User: A helical glutamate in the C-terminal region of Chryseobacterium TonB meets both chains of this antibody Fv. What surrounds it?

Target: MKNFIIFLGIFLNITTFGQQKEVKNENPKSISEVPNLAELRTKMKLDDVVTQADTAPEFPGGMEAFYRTFGEKMDVIEEKSRKINVRVYFIVEKNGFVRYVTALGENKKHLQAAETAIRRMFVRWKPAMINNEPVRFLYTFPLALKKY

Starting design: VH: DVQLQESGPSLVKPSQTLSLTCSVTGDSSFIIGWSWIRKFPGNRLEYMGYVFITGSTDYNPSLKSRISITRDTSKNQYYLDLNSVTTEDTATYYCANSNFYYWGQGTLVTVSA VL: DIVLTQSPATLSVTPGNSVSLSCRASQSVFISLHWYQQKSHESPRLLIKFVSTSVSGIPSRFSGSGSGTDFTLSINSVETEDFGMYFCQQTQSYPFTFGGGTKLEIK

Folding the sequences together gives this model.
């Protein structure tokens, strides 16, 4: 139960505030479900890469800390385009280093800012594990302002 | 011409919940997250927490289960709730964007019986 | 938590002279070290990000240097408008933390 204190707090927040249902991005269930897969294959080597594992890769402080750090590391791009609409991809390698940072979307400056944010982190992740062996893991998340 | 403005009570009694609103005006469509920071008497600054554009939140462990940051994107407002306050929570509270480039004016909140 | 120690706590200077403000981290923050100015009754203002990158609209007399654990904010030829508090902040490690500040005052 103590190992689930954060988990329990998340559930309580969800039930108490409703706003928590705008909700953590879940990684695709398989490589075949990765958005923009055909274009992505031209930009990175996806041999032996998974999107799910027994133990997910871990950013120092957890994935909430990852999103906070991403937000701090991304430069503000004031453009006449009114929306950020980017999807970010990267591979957490078996040694915990991030490789093949790729952002896809229409606005070049937003893509460059998003990729730069990842490269500014200077951290080594705990790698993903399957059967207690490190594996290459593709993580992806949307960077978009939702219409409410 | 993005502007942030904090609002809420200036006086809160011990054991109550401090609730503040950050209202954002101007074109904020490029902003990907929002933070709360406070400054204690004696010039000590403390990062309190953050909400990302997707709704993911992260909080300073020193504030643990007392803090909640929520949002209403249709109103372009971001909220801080700090539960069970004591006089040690007396501070000037600021909202800021994710990379701390835009700051609100700050609002002094005094916790006193 | 990463502790940022700023020195000196107070720095008295005659306008026109140059000064350096120190920020020392308890462990490496790589390049994720930022500098803020806060004048009386104002919000913090970001001066320098990522050690040495100038923020738009900040006078060129402000510059940053350092790496790892030792960082410096330099103000070349201090002007009367520069008096106030200066804080460093690290964003390498959770939670983000601030230094205790250096007060820059007229001599």
């Amino acid at each position: 139960m103590k190992n689930f204190i954060i988990f329990l707090g998340i559930f309580l927040n969800i039930t108490t505030f409703g706003q928590q249902k705008e909700v953590k991005n879940e990684n695709p269930k398989s490589i075949s479900e990765v958005p923009n897969l055909a274009e992505l294959r031209t930009k990175m080597k996806l041999d032996d890469v998974v999107t799910q594992a027994d133990t997910a890769p871990e950013f120092p402080g957890g994935m909430e800390a990852f999103y906070r750090t991403f937000g701090e590391k991304m430069d503000v791009i004031e453009e006449k385009s009114r929306k950020i609409n980017v999807r970010v991809y990267f591979i957490v390698e078996k040694n915990g280093f991030v490789r093949y940072v790729t952002a896809l979307g229409e606005n070049k400056k937003h893509l460059q800012a998003a990729e730069t944010a990842i490269r500014r982190m200077f951290v080594r992740w705990k790698p993903a594990m399957i059967n207690n062996e490190p594996v290459r893991f593709l993580y992806t998340f949307p960077l978009a302002l939702k219409k409410y | 011409d993005v502007q942030l403005q904090e609002s809420g009570p200036s006086l809160v009694k011990p054991s109550q919940t401090l609730s503040l609103t950050c209202s954002v005006t101007g074109d904020s469509s490029f902003i990907i997250g929002w933070s709360w920071i406070r400054k204690f008497p004696g010039n000590r600054l403390e990062y309190m927490g953050y909400v990302f554009i997707t709704g993911s939140t992260d909080y300073n462990p020193s504030l643990k289960s007392r803090i909640s940051i929520t949002r209403d994107t249709s109103k372009n407002q971001y909220y801080l709730d700090l539960n069970s306050v004591t006089t040690e929570d007396t501070a000037t509270y600021y909202c800021a964007n994710s990379n701390f480039y835009y700051w609100g004016q700050g609002t002094l909140v005094t916790v006193s019986a | 938590d990463i502790v940022l120690t700023q020195s000196p706590a107070t720095l008295s200077v005659t306008p026109g002279n140059s000064v350096s403000l120190s920020c020392r981290a308890s462990q490496s923050v790589f390049i994720s070290l930022h500098w803020y100015q806060q004048k009386s009754h104002e919000s913090p203002r970001l001066l320098i990000k990522f050690v040495s990158t100038s923020v738009s609209g900040i006078p060129s007399r402000f510059s940053g240097s350092g790496s790892g654990t030792d960082f410096t904010l330099s103000i070349n030829s201090v002007e009367t408008e520069d008096f106030g508090m200066y804080f460093c902040q690290q964003t390498q490690s959770y939670p983000f933390t601030f230094g205790g500040g250096t007060k820059l005052e007229i001599k």

Model: That is Glu72, flanked by Arg68 and Lys73. VL also reaches Arg120 and Phe122, while VH covers Gly71, Met74 and Val76. All structures and outcomes here are computed and would need testing by experiment. Binder residues carry a VH or VL label, and the others belong to the target. Numbering is sequential along each chain, and the parent is the best design so far.

User: What happens with VH S29P and VH N99D?

Model: VH Ser29 hydrogen-bonds to the Arg82 backbone, and VH Asn99 rests against Glu72. The candidate is far inferior by the score. No reliable pose emerges, so contacts cannot explain why, though proline may constrain the loop and aspartate may repel Glu72.

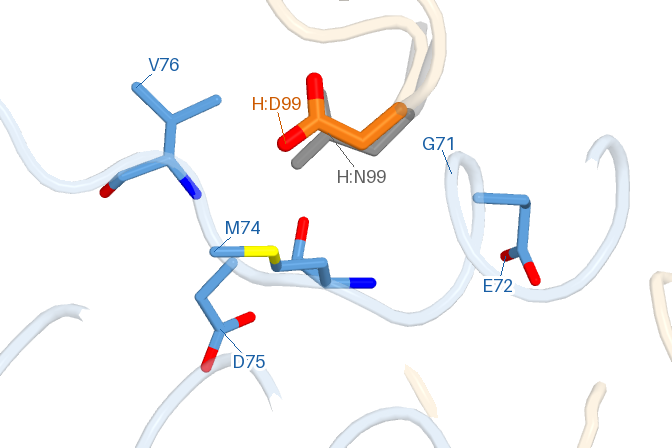
VH N99D is overlaid on the parent's pose near target Glu72 and Asp75, with the old side chain gray, the new orange and target residues blue. Throughout, dashed lines are the polar contacts of just the one model drawn; the text counts only contacts that most of the models share.

User: And VH D58T with VL T53E?

Model: VH Asp58 touches Glu64 and forms a salt bridge with Arg68, while VL Thr53 has no steady contact. This pair outperforms in silico and becomes the parent. In a shifted pose, VH Thr58 has no steady partner and the Arg82 bond disappears, but VL Glu53 pairs with Arg120. That salt bridge may outweigh repulsion from nearby Asp75.

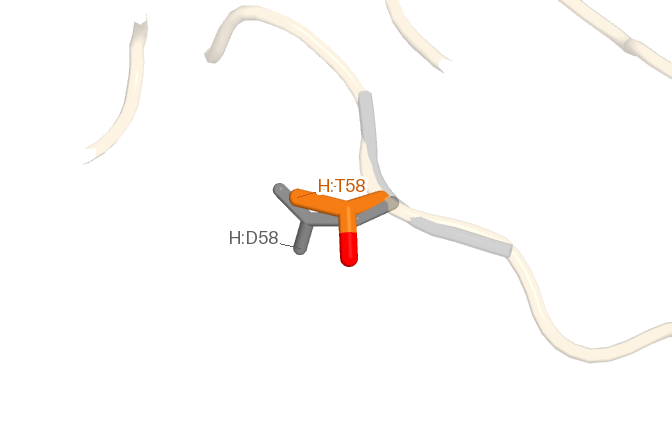
VH D58T is shown with the old binder overlaid on the new pose and no target residue close enough to draw.

User: How do VL I31Q and VL F50Y fare?

Model: VL Ile31 lies against Arg120 and Phe122, and VL Phe50 against Lys73 and Arg120. The candidate is expected to be a weaker binder, so the parent stays. As the pose moves, VL Tyr50 keeps both partners, but VL Gln31 keeps only Phe122. Reduced packing around Arg120 may be the cost.

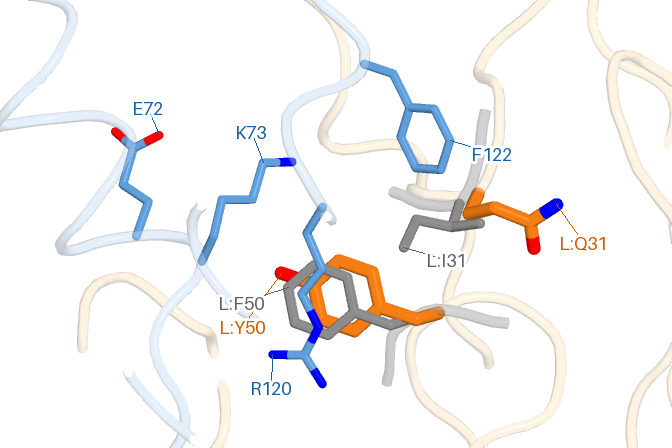
VL F50Y and VL I31Q appear with target Lys73, Arg120 and Phe122.

User: What about VL S32D with VL Y94P?

Model: VL Ser32 hydrogen-bonds to Lys73, while VL Tyr94 touches Arg68 and hydrogen-bonds to Glu72. These substitutions are computed to be unfavorable and are dropped. VL Asp32 gains a salt bridge with Lys73, but VL Pro94 only grazes Arg68. The shifted pose loses hydrogen bonds to Glu72, Lys73 and the Met121 backbone, which probably outweighs the gain.

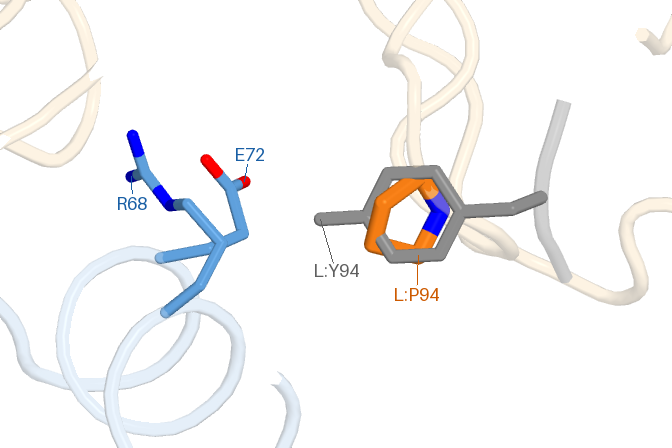
VL Y94P is shown beside target Arg68 and Glu72.

User: Suppose the substitutions are VH S28A and VH F52R?

Model: VH Ser28 has no steady partner, and VH Phe52 leans on Arg68. The pair is predicted to be severely damaging and is not kept. Without a dependable pose, repulsion between VH Arg52 and Arg68 is only a guess.

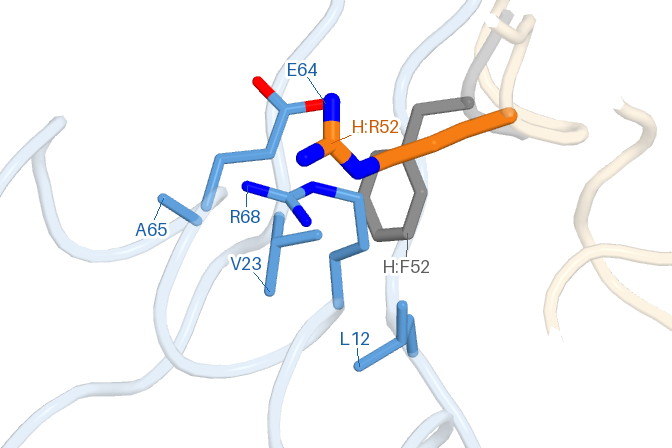
VH F52R is overlaid on the parent's pose near target Glu64, Ala65 and Arg68.

User: What do VL F30E and VL F96H do?

Model: VL Phe30 contacts Phe122, and VL Phe96 contacts Glu72. The candidate underperforms greatly in silico, leaving the parent unchanged. The pose shifts, with VL His96 hydrogen-bonding to Glu72 and VL Glu30 still against Phe122. A carboxylate may suit that aromatic ring poorly, but neither substitution is tested alone.

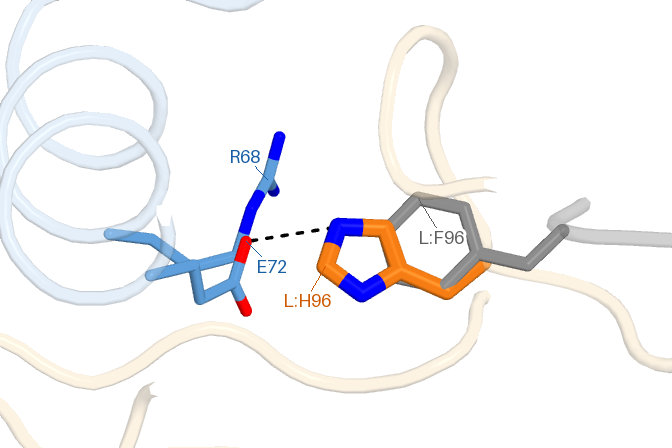
VL F96H appears with target Arg68 and Glu72.

User: And VL I31T with VL Y94F?

Model: VL Ile31 touches Arg120 and Phe122, while VL Tyr94 meets Arg68 and bonds to Glu72. By the score, this candidate is inferior and is set aside. VL Thr31 retains only Phe122, and VL Phe94 only Arg68. The lost packing and hydroxyl may both matter, despite a new bond from VH Asn99 to the Met74 backbone.

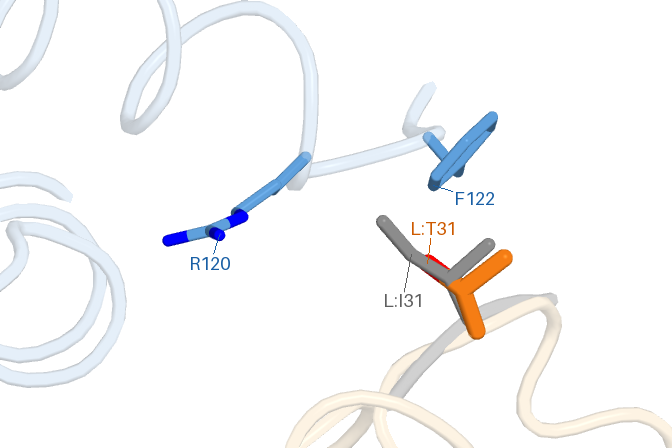
VL I31T is shown near target Arg120 and Phe122.

User: How about VL F30Y with VL S32N?

Model: VL Phe30 sits against Phe122, and VL Ser32 bonds to Lys73. The result is expected to be a stronger binder and becomes the parent. Both contacts survive a shift in pose, and VL Asn32 adds a hydrogen bond to the Arg120 backbone. Its longer amide side chain may help by linking two parts of the site.

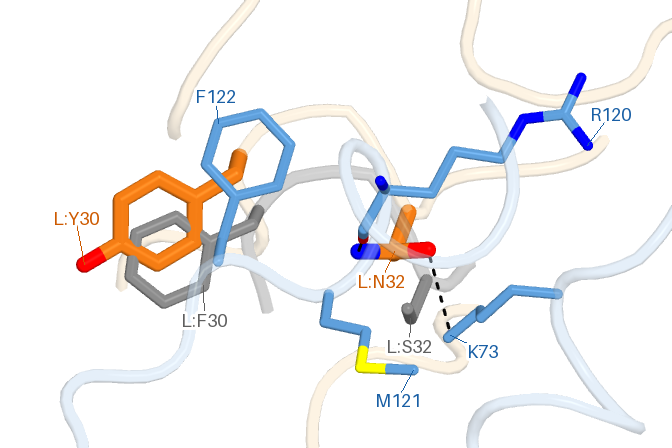
VL S32N and VL F30Y appear with target Lys73, Arg120 and Phe122.

User: What follows from VH S29V and VL Q92K?

Model: VH Ser29 now only brushes Ile6 and Leu145, whereas VL Gln92 hydrogen-bonds to the backbone of Met121 and Phe122. The pair is computed to be highly unfavorable and is discarded. VH Val29 meets Val76 and Glu78 in an altered pose, but VL Lys92 has no steady contact, and VL Ile31 leaves Arg120 and Phe122. Losing that part of the VL interface is a plausible cause.

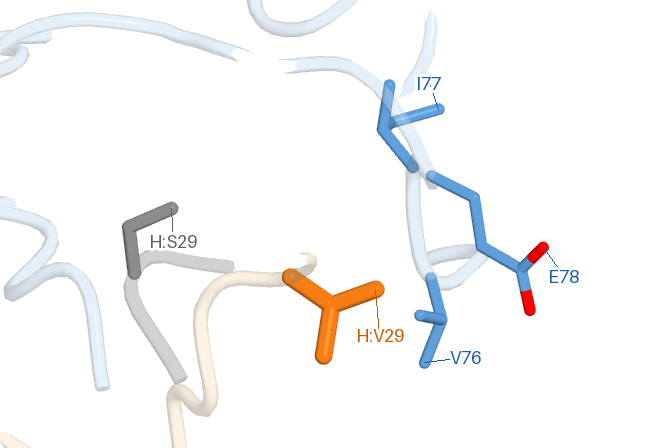
VH S29V is shown near target Val76, Ile77 and Glu78, with the old binder overlaid on the new pose.

User: What about VH F30M with VL Y30I?

Model: VH Phe30 touches Val76, and VL Tyr30 touches Phe122. This candidate underperforms in silico, so both rings stay. VH Met30 moves to Ile77 and His110, while VL Ile30 remains on Phe122. The rearrangement gains some contacts but sacrifices others with Glu64, Arg68 and Arg120, so the rings may help position the binder.

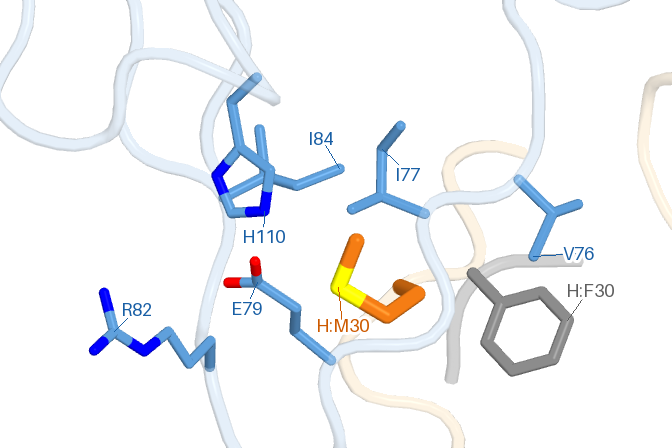
VH F30M appears with target Val76, Ile77 and His110.

User: And VH N99D with VH Y101F?

Model: VH Asn99 lightly touches Glu72, Met74 and Val76, and VH Tyr101 has no steady contact. The combination is predicted to be very damaging and is dropped. It yields no trustworthy pose to interpret. Both candidates containing VH Asp99 share that fate, suggesting that negative charge is unwelcome near Glu72 and Asp75.

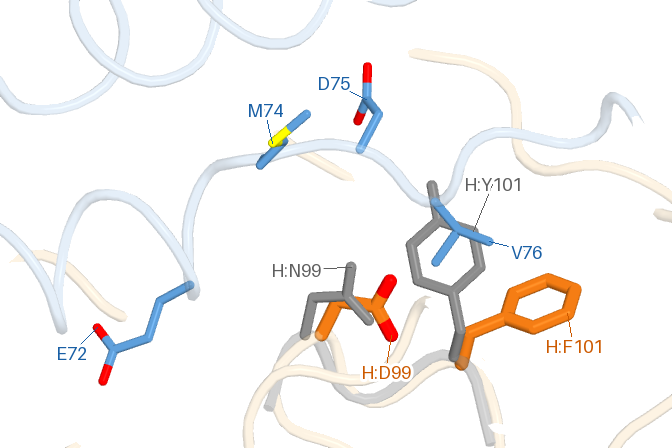
VH N99D and VH Y101F are overlaid on the parent's pose near target Glu72, Met74 and Asp75.

User: How do VH T54L and VL Y94F compare with the parent?

Model: VH Thr54 rests on Phe11, and VL Tyr94 bonds to Glu72. A weaker binder is expected, and the parent stands. In the shifted pose, VH Leu54 contacts Ile6, Phe7 and Leu8, while VL Phe94 contacts Arg68. The missing hydroxyl bond to Glu72 is again a likely contributor.

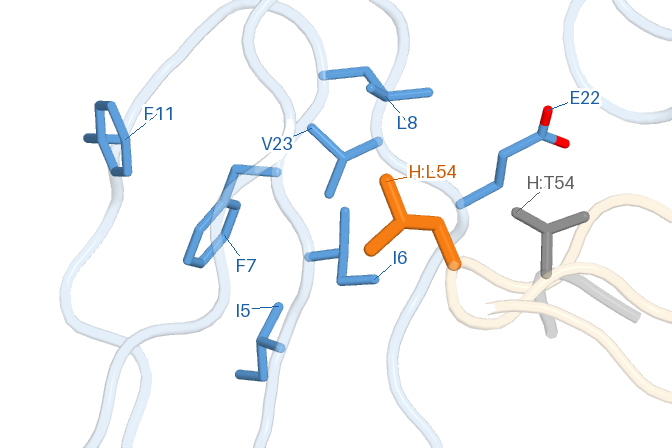
VH T54L is shown among target Ile6, Phe7, Leu8 and Phe11.

User: What happens with VH I32L and VH T54I?

Model: VH Ile32 lies against Gly71, and VH Thr54 against Phe11. The candidate is superior by the score and becomes the parent. VH Leu32 additionally reaches Met74, VH Ile54 adds Ile6, and the changed pose brings VH Phe30 onto Arg82 and Lys83. Broader packing may compensate for contacts lost at Glu64, Lys73 and Arg120.

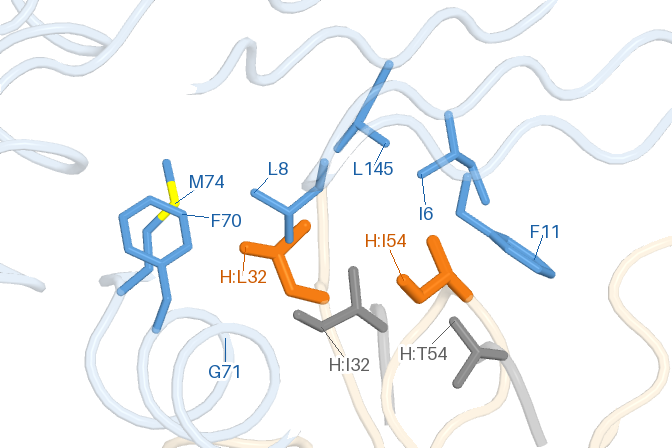
VH T54I and VH I32L appear with target Ile6, Phe11, Gly71 and Met74.

User: And VH I54T with VL F96H?

Model: VH Ile54 touches Ile6 and Phe11, and VL Phe96 touches Glu72. Computed to be favorable, this pair is carried forward. The restored VH Thr54 meets Gln20, VL His96 hydrogen-bonds to Glu72, and new bonds form elsewhere with Arg68 and Lys147. Histidine plausibly suits the carboxylate better than phenylalanine does. Its earlier poor showing may therefore reflect the accompanying VL F30E, although the parents also differ.

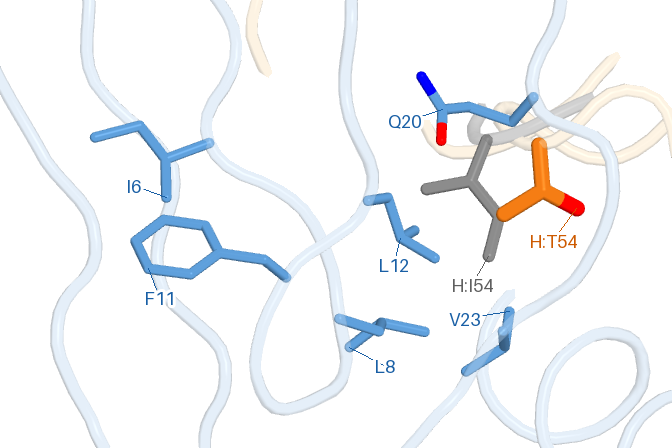
VH I54T is shown near target Ile6, Phe11 and Gln20.

User: What do VH Y50K and VH S98P do?

Model: Both old residues contact Glu72. VH Tyr50 also lies along Arg68 and bonds to its backbone, while VH Ser98 bonds to the Gly71 backbone. The pair is predicted to be damaging and is not adopted. The pose shifts, with VH Lys50 forming a salt bridge to Glu72 and VH Pro98 scarcely reaching it. That bridge apparently cannot replace the lost backbone bonds and packing.

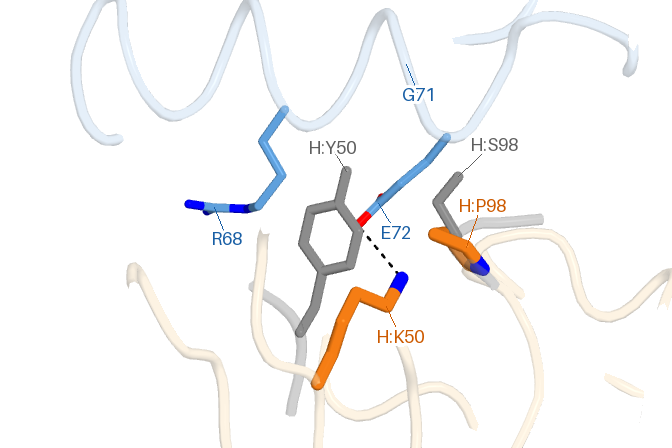
VH Y50K and VH S98P appear with target Arg68, Gly71 and Glu72.

User: How about VL N32D with VL Y94R?

Model: VL Asn32 bonds to Lys73 and the Arg120 backbone, and VL Tyr94 to Glu72. The candidate is expected to be a much weaker binder, so the parent remains. In a shifted pose, VL Asp32 forms a salt bridge with Lys73 but loses Arg120. VL Arg94 pairs with Glu72 and bonds to Thr69, yet sits close to Arg68. Repulsion there and the lost backbone bond may outweigh the new bridges.

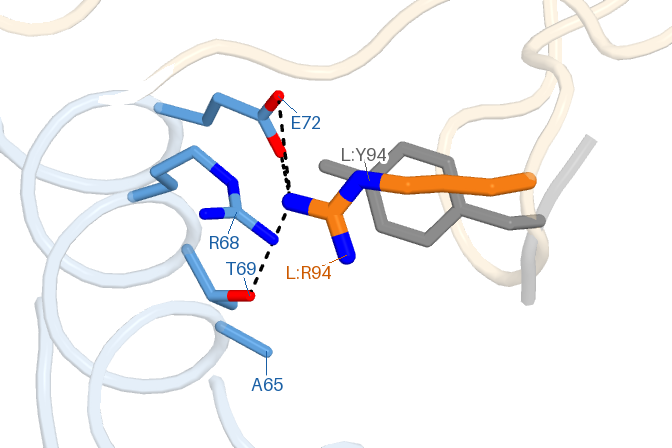
VL Y94R is shown beside target Arg68, Thr69 and Glu72.

User: Which design is best overall?

Model: It carries VH I32L and D58T with VL F30Y, S32N, T53E and F96H. It is far superior to the start by the score, and its interface is predicted with confidence.

Final design: VH: DVQLQESGPSLVKPSQTLSLTCSVTGDSSFILGWSWIRKFPGNRLEYMGYVFITGSTTYNPSLKSRISITRDTSKNQYYLDLNSVTTEDTATYYCANSNFYYWGQGTLVTVSA VL: DIVLTQSPATLSVTPGNSVSLSCRASQSVYINLHWYQQKSHESPRLLIKFVSESVSGIPSRFSGSGSGTDFTLSINSVETEDFGMYFCQQTQSYPHTFGGGTKLEIK

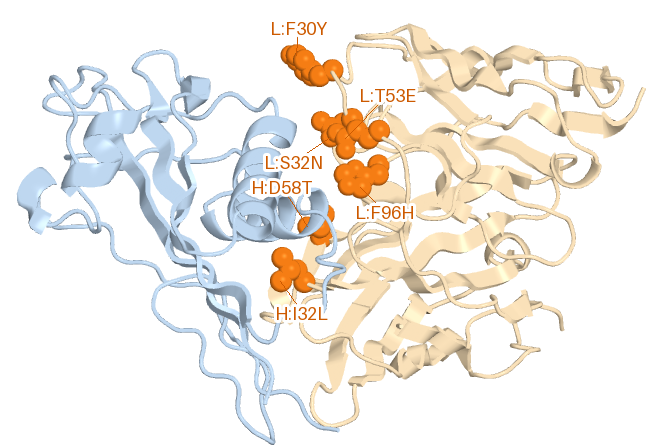
The whole final complex shows the target in pale blue, the binder in pale orange and side chains that differ from the start as orange spheres.

User: What does this target want from a binder?

Model: The predictions favor neutral hydrogen-bonding groups around its charged helix: VL Tyr94 and VL His96 for Glu72, VL Asn32 and VL Thr91 for Lys73, and VH Tyr50, VH Ser56 and VH Thr58 for Arg68. They also favor polar side chains that reach the target's backbone, notably VL Gln92, VH Ser98 and VH Asn99.

Packing comes from aromatic rings at VH positions 30 and 52 and VL positions 30 and 50, supported by aliphatic VH Leu32 and VL Ile31. Charge appears useful farther out, where VL Glu53 meets Arg120.

Because the substitutions come in pairs, individual effects remain inferences. Still, the predictions argue against acids at VH 99, VL 30 and VL 32, against basic residues at VH 50, VH 52, VL 92 and VL 94, and against proline in place of a hydrogen-bonding residue. A new salt bridge is a poor guide unless the contacts it displaces are weighed too.